# A nanobody against a WGR domain-containing protein

The target was a WGR domain-containing protein from Pseudomonadota.

Target sequence, possibly a single domain: MLLWRWESEYRWYEAEILCDLFGDWLIVRRWGGLYSGRHGEKTEVVPDLLSGVAVLFAIDRERKTRKPPYKRL

Starting nanobody, numbered sequentially along the chain: QVQLQESGGGLVQAGGSLRLSCAASGYTGTFVIMGWYRQAPGKEREFVAAIYESGITRYADSVKGRFTISRDNAKNTVYLQMNSLKPEDTAVYYCAAIALIGGRLIDYWGQGTQVTVSS

The predicted pose of the binder on its target:
Amino acid sequence: MLLWRWESEYRWYEAEILCDLFGDWLIVRRWGGLYSGRHGEKTEVVPDLLSGVAVLFAIDRERKTRKPPYKRL
Amino acid sequence: QVQLQESGGGLVQAGGSLRLSCAASGYTGTFVIMGWYRQAPGKEREFVAAIYESGITRYADSVKGRFTISRDNAKNTVYLQMNSLKPEDTAVYYCAAIALIGGRLIDYWGQGTQVTVSS
């Protein structure tokens, strides 16, 4: 499945598109500090793979506008 | 450690109703998805219904309008109300659930409960 990762100086963010055991497309998001064990996470159902990819591009644009900006790895 | 236990299966006449329950133990969070699969003898396991934490539901075409899925998040329990049952609904019904643990989706399955619909 598709997994995108972004990092800023002290933080990370991940988003992954998965097909679950019930045949639906999900976006799983995770985030945290690079030097911390603590992290957040959440899921979202999307109607198809293409919709999920559109969400990944939206996340990429938002991460790049943060201060300090994230870089996609 | 996480266990799913189905109940409510049995023998019922065509046109009748049954309500299946599946209770989770060993997990204190909220499952992302809970749902049901079924498997008839000699056939592959097939999707029946799923309900997401958000309340969104999905049904197989063969059960739409007859089956209703619901969940009680406080009890980590999912229900399947099966109405207008047909002999073709005869199968072992499996509960399934997905948890998000440490950023990963983990699938859990129950042991199954037999539903037999006689004509």
């Amino acid at each position: 499945m598709l997994l995108w990762r972004w990092e800023s100086e002290y933080r990370w963010y991940e988003a992954e598109i998965l097909c679950d055991l019930f045949g639906d497309w999900l976006i799983v998001r995770r985030w945290g500090g690079l030097y911390s064990g603590r992290h957040g996470e959440k899921t979202e159902v999307v109607p198809d793979l293409l919709s999920g990819v559109a969400v990944l591009f939206a996340i990429d644009r938002e991460r790049k506008t943060r201060k300090p900006p994230y870089k996609r790895l | 450690q996480v266990q799913l236990q189905e109940s409510g299966g049995g023998l019922v006449q065509a046109g009748g109703s049954l309500r299946l329950s599946c209770a989770a133990s060993g997990y204190t969070g909220t499952f992302v998805i809970m749902g049901w699969y079924r498997q008839a003898p000699g056939k592959e396991r097939e999707f029946v219904a799923a309900i997401y934490e958000s309340g969104i539901t999905r049904y197989a075409d063969s059960v739409k309008g007859r089956f209703t899925i619901s969940r009680d998040n406080a009890k980590n329990t999912v229900y399947l109300q099966m109405n207008s049952l047909k002999p073709e609904d005869t199968a072992v019904y499996y509960c399934a659930a997905i948890a998000l643990i440490g950023g990963r989706l983990i699938d859990y399955w129950g042991q199954g409960t037999q539903v037999t619909v006689s004509s």

Every structure and outcome described here was computed, and none was measured in an experiment.

## CDR3 and the target's D20–F22 stretch

Judged against the starting nanobody, which served as the first template, I to L at position 101 conferred essentially no change in predicted binding. The binder's I101, in CDR3, had only grazed the target's E41, so an exchange between similar hydrophobic side chains probably had little to disturb. The new design could not be placed reliably on the target, which left its contacts unknown, and the template was kept.

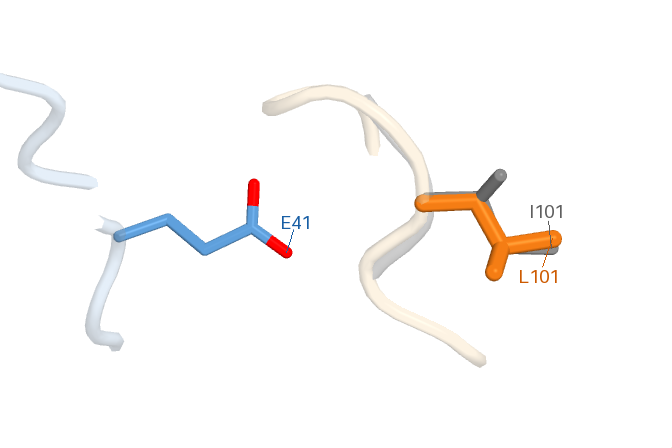
I to L at position 101 near the target's E41, with the old side chain in gray, the new one in orange and the target in blue. In every panel, a dashed line is a polar contact in that particular model; the text follows the consensus of the predictions, so the two can differ.

With R to L at position 58 and I to Y at position 98, predicted binding weakened. In the template, R58 of CDR2 formed a salt bridge with the target's D24 and a hydrogen bond to the backbone of its F22, while I98 of CDR3 lay against the target's D20, L21 and F22. A leucine side chain could supply neither polar interaction, and tyrosine may have been too bulky at 98. The modelled complex was uncertain, the two effects could not be separated, and neither mutation was retained.

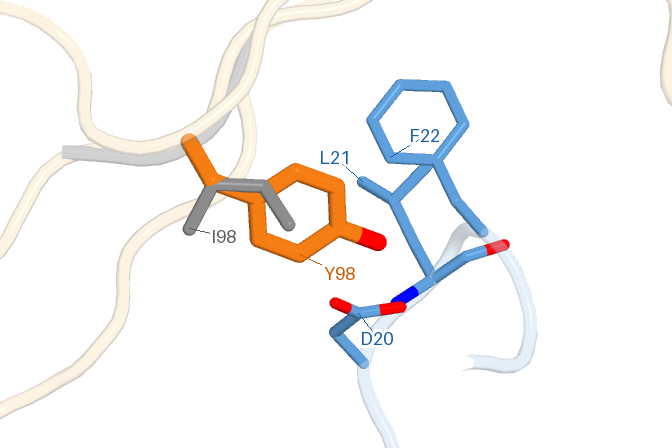
I to Y at position 98, overlaid on the template's pose beside the target's D20, L21 and F22.

When I to S at position 33, A to I at position 97, I to G at position 98 and G to R at position 102 were applied, binding was predicted to strengthen greatly. In CDR1, I33 had rested against the target's D20 and F22; serine kept the F22 contact and added a hydrogen bond to D20. In CDR3, G98 gave up the isoleucine's packing and, like the new I97, only brushed the target's L21. R102 found no lasting partner where glycine had skimmed the target's H39 and E41.

Elsewhere, the binder's Y52 gained contact with the target's D20 and L26, and the binder's L105 also reached D20. L100 lost the target's K42, and G103 lost its backbone hydrogen bonds to the target's R30 and E41. Removing two isoleucines from around the charged D20 may have let the surfaces settle together, although no single mutation could be credited. This design became the template.

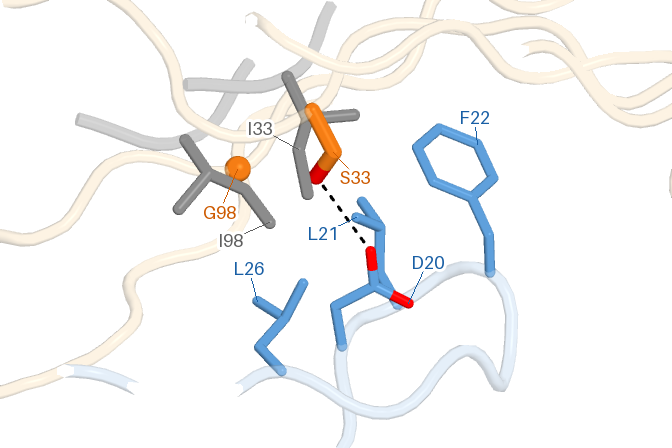
I to S at position 33 and I to G at position 98, with the target's D20, L21, F22 and L26.

## CDR2 and the target's aspartates

The design with Y to G at position 52 and I to W at position 97 was built from this new template. Toward the target, it was predicted to be much the weaker binder. Y52 of CDR2 had hydrogen-bonded to the target's D20 and D24 and leaned on its L26 and V45, whereas I97 had scarcely reached the target's L21. Glycine removed both a ring and a hydroxyl, and tryptophan added bulk at the base of CDR3. Either could have hurt, and no dependable complex emerged to tell them apart.

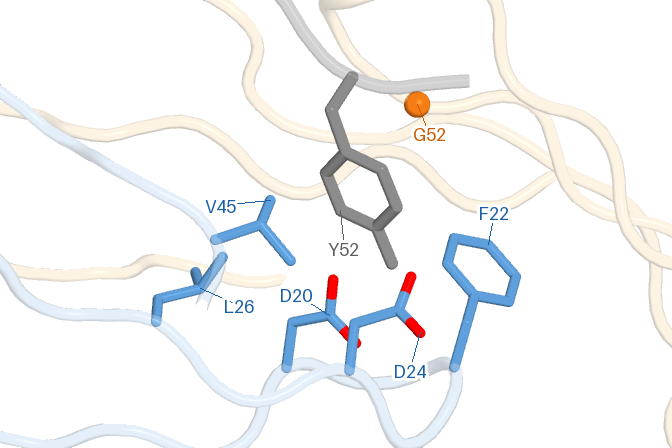
Y to G at position 52 among the target's D20, F22, D24, L26 and V45.

The bottom line on R to E at position 58 with G to Y at position 103 was far poorer predicted binding. Glutamate put a negative charge where arginine had paired with the target's D24, plausibly turning attraction into repulsion. The binder's G103 had made only glancing contact with the target's E16 and R30, but replacing a glycine could also have restricted the loop's shape. The design's placement was too uncertain to test either idea.

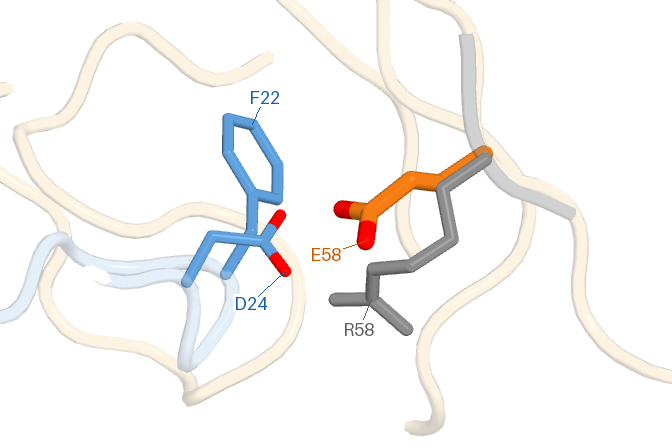
R to E at position 58, superimposed on the template's pose near the target's F22 and D24.

Once G to V at position 35, A to Y at position 50, L to Y at position 105 and D to K at position 107 were introduced, the binder was expected to hold the target far more loosely. Its A50 had sat against the target's F22, with G35 just within reach of the same residue. In CDR3, L105 had met the target's D20 and D107 the target's L21. Larger residues at 35 and 50 may have crowded F22, but with four mutations and no trustworthy structure, the cause stayed open.

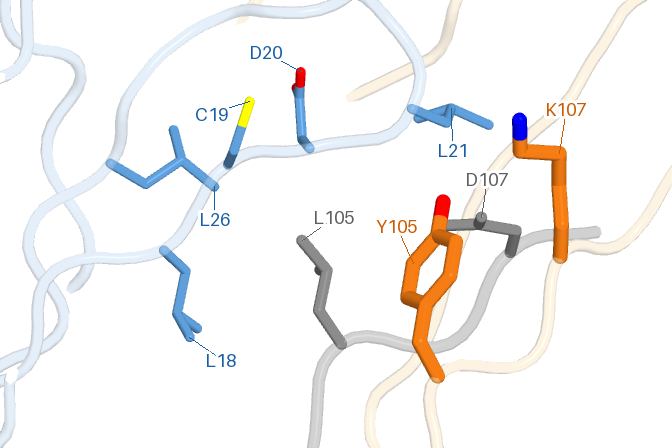
L to Y at position 105 and D to K at position 107, overlaid on the template's pose with the target's L18, D20, L21 and L26.

Judged against the template, R to K at position 58 with D to N at position 107 conferred greatly diminished predicted binding. Lysine preserved the salt bridge to the target's D24 and the hydrogen bond to its F22 backbone, and asparagine still touched the target's L21. The visible losses lay at the target's D20, which no longer hydrogen-bonded to the binder's S33 or packed against its Y52. Contacts at the mutated positions did not explain so large a drop.

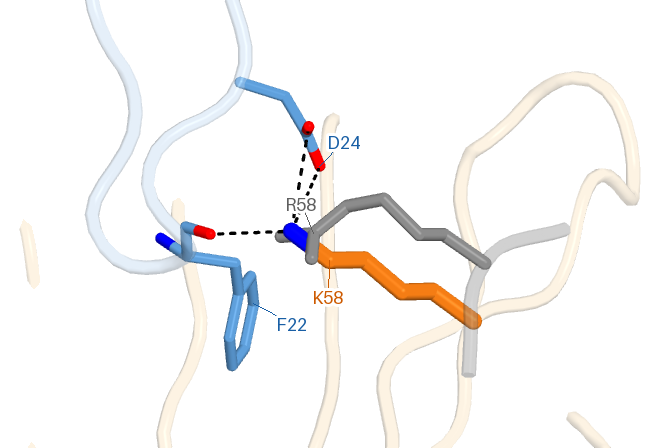
R to K at position 58 beside the target's F22 and D24.

With A to W at position 50, R to V at position 58, G to R at position 103 and D to W at position 107, modelled binding weakened sharply. Valine could not replace the salt bridge to the target's D24, and tryptophans took over positions where much smaller residues had met the target's F22 and L21. Lost charge pairing and crowding were both plausible, though the binding arrangement remained unresolved.

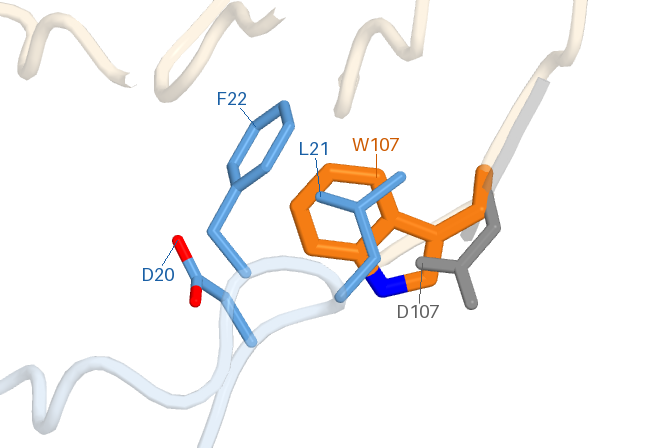
D to W at position 107, laid over the template's pose with the target's D20, L21 and F22.

When Y to G at position 52 was applied alone, binding was predicted to weaken. Glycine made no persistent contact, so the tyrosine's hydrogen bonds to the target's D20 and D24 disappeared along with its packing. The binder's R58 also lost its packing against D24. This design isolated the value of Y52, whose hydroxyl and ring seemed suited to a patch of mixed acidic and hydrophobic residues. It also suggested that W97 had added to the larger loss seen earlier. The template stayed unchanged.

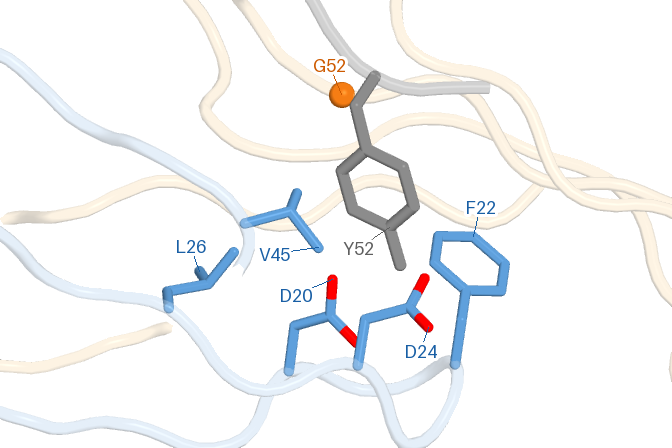
Y to G at position 52, shown with the target's D20, F22, D24, L26 and V45.

## The target's L21–F22 loop and neighbouring strands

The design with M to I at position 34 and G to F at position 98 was built from the same template, and was computed to be by far the weaker binder. M34 in CDR1 had been at the fringe of the target's F22, and G98 at the fringe of its L21. No reliable complex was obtained. An aromatic residue at 98 had now accompanied a loss twice, consistent with limited room there, though each time another mutation came with it.

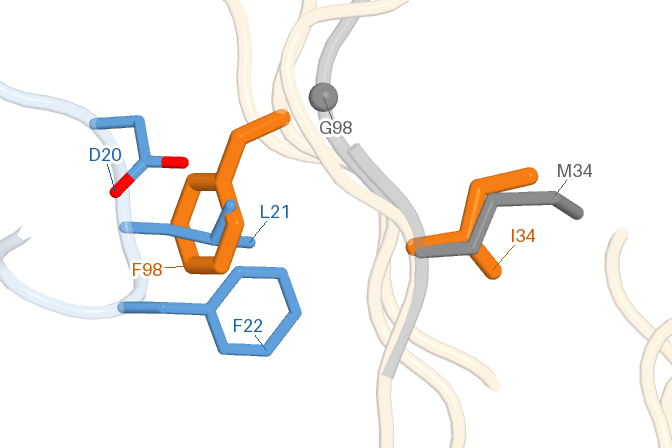
G to F at position 98 and M to I at position 34, overlaid on the template's pose near the target's D20, L21 and F22.

The verdict on A to W at position 50 with L to M at position 105 was much poorer predicted binding. The template's A50 had touched the target's F22, and its L105 the target's D20. Methionine is close to leucine in size, which made the large, rigid tryptophan the likelier cause, but the new contacts could not be established.

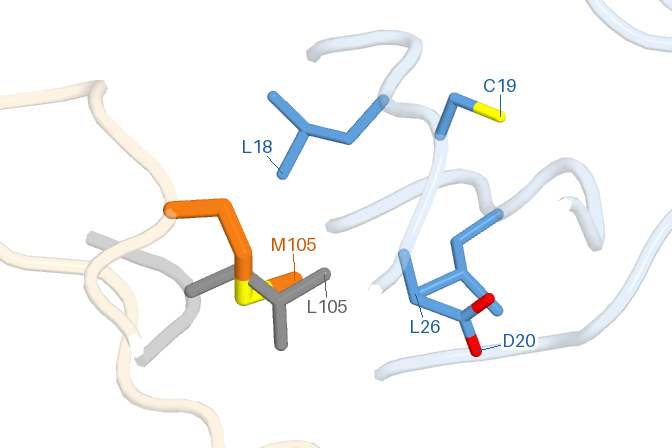
L to M at position 105 with the target's L18, C19, D20 and L26.

Once L to W at position 100 and G to F at position 103 were introduced, the binder was expected to bind about as before. Tryptophan kept the leucine's contact with the target's V28 and extended to its R30 and E41, while F103 only skimmed R30. Meanwhile, the target's D20 lost its hydrogen bond from the binder's S33 and its contact with L105. Gains on the strands may have offset these losses, and the design was not carried forward.

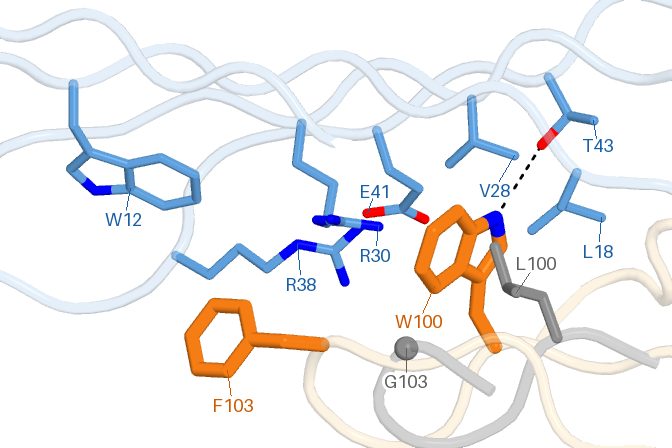
L to W at position 100 and G to F at position 103, with target residues including V28, R30, E41 and T43.

Judged against the template, A to R at position 50 with R to S at position 58 conferred diminished predicted binding. The binder's R50 still touched the target's F22 and took over the salt bridge to its D24. S58, however, made no lasting contact, so the hydrogen bond to the F22 backbone was gone. Supplying the same charge from another position apparently did not replace everything R58 had done.

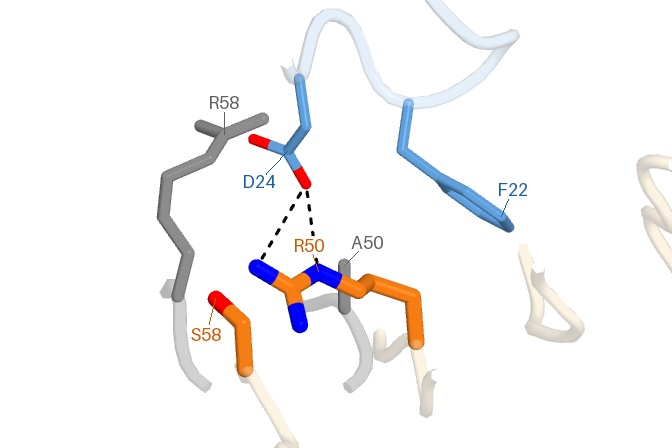
A to R at position 50 and R to S at position 58 beside the target's F22 and D24.

## CDR1 and the base of CDR3

With S to G at position 33 and G to A at position 35, predicted binding weakened greatly. Glycine removed the hydroxyl that had bonded to the target's D20, and alanine added a methyl group at a position bordering the target's F22. The design had no well-defined placement, so this result alone could not distinguish a lost bond from crowding.

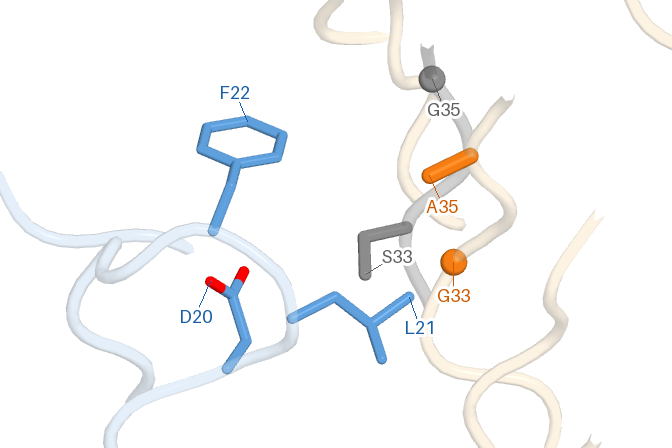
S to G at position 33 and G to A at position 35, with the target's D20, L21 and F22.

When S to G at position 33 and I to A at position 97 were applied, binding was predicted to strengthen, and this design became the template. G33 lost the hydrogen bond to the target's D20 and only grazed its F22. A97, a return to the starting residue, lightly touched the target's L21 and F22, where isoleucine had brushed only L21. These contacts did not explain the gain, though smaller residues may have eased the fit. Because G33 was acceptable here, suspicion for the preceding loss shifted toward A35.

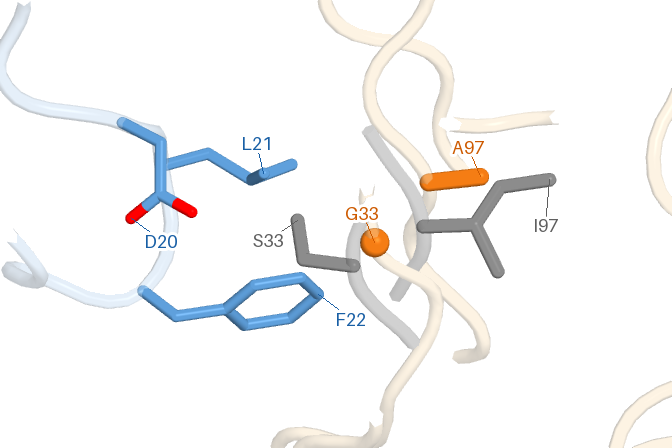
S to G at position 33 and I to A at position 97, with the target's D20, L21 and F22.

The design with V to Y at position 32 was built from that template, and it was predicted to be the stronger binder. Valine in CDR1 had contacted the target's L26 and T43; tyrosine kept both and also reached its D20. The binder's Y52, I56 and L100 gained contacts with the target's F22, V45 and K42, respectively. In exchange, Y52 and L105 stopped packing against the target's D20, and W109 against its L21. The larger ring probably helped by spanning more of the surface, and this single mutation was carried into the template.

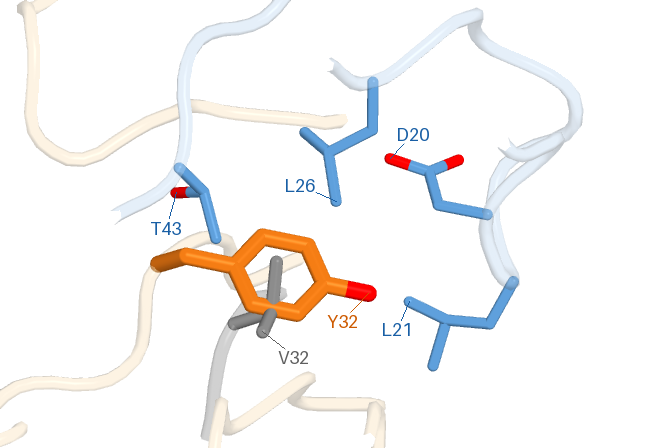
V to Y at position 32 among the target's D20, L21, L26 and T43.

The bottom line on A to Y at position 96 was far poorer predicted binding. A96, at the base of CDR3, had lain directly against the target's F22. The new complex could not be modelled with confidence, but the simplest inference was that tyrosine filled space the target's ring needed. Alanine was retained.

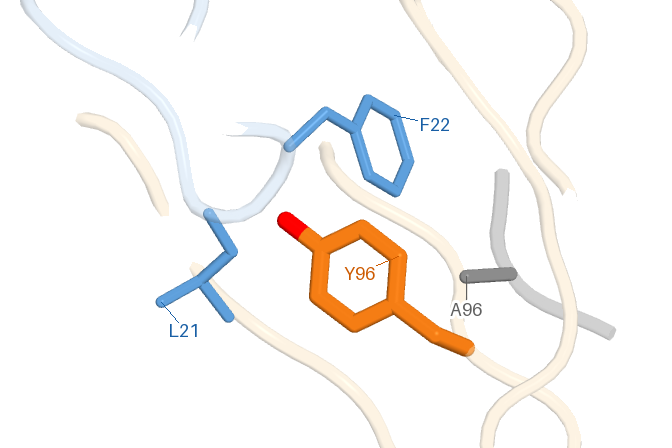
A to Y at position 96 beside the target's L21 and F22.

## The whole interface

The best design combined V to Y at position 32, I to G at position 33, I to G at position 98 and G to R at position 102. It was predicted to bind far better than the starting nanobody, and its interface was modelled with confidence.

Final sequence: QVQLQESGGGLVQAGGSLRLSCAASGYTGTFYGMGWYRQAPGKEREFVAAIYESGITRYADSVKGRFTISRDNAKNTVYLQMNSLKPEDTAVYYCAAGALIRGRLIDYWGQGTQVTVSS

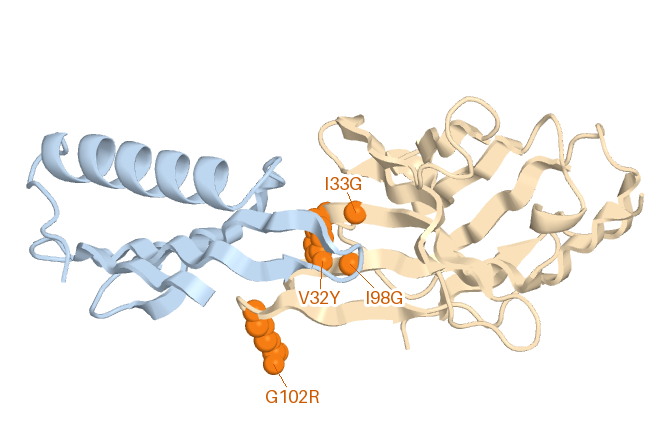
The final complex, with the target in pale blue, the binder in pale orange and side chains that differ from the start as orange spheres.

The predictions favored a binder that made room for the target's L21–F22 loop. The binder's aromatic Y37, F47 and Y52 and its small A50 and A96 surrounded F22, while Y37 hydrogen-bonded to the L21 backbone and D107 rested against L21. Along the strands, the binder's hydrophobic I56, L100 and L105 covered the target's L18, L26, V28 and V45. The CDR3 backbone at 102 and 103 supplied hydrogen bonds to the target's R30 and E41, and larger aromatic residues at 100 and 103 had together brought no net benefit.

Around the target's D20 and D24, the predictions favored tyrosine at binder positions 32 and 52, each supported by a single mutation. They also favored arginine at 58 and glycine at 33, 35 and 98, although that evidence came from combined mutations. The clearest things to avoid were stripping away the side chain at 52 and placing a large ring at 96. With less certainty, the predictions also argued against replacing R58 or D107, or adding bulk at 35, 50, 97 or 98.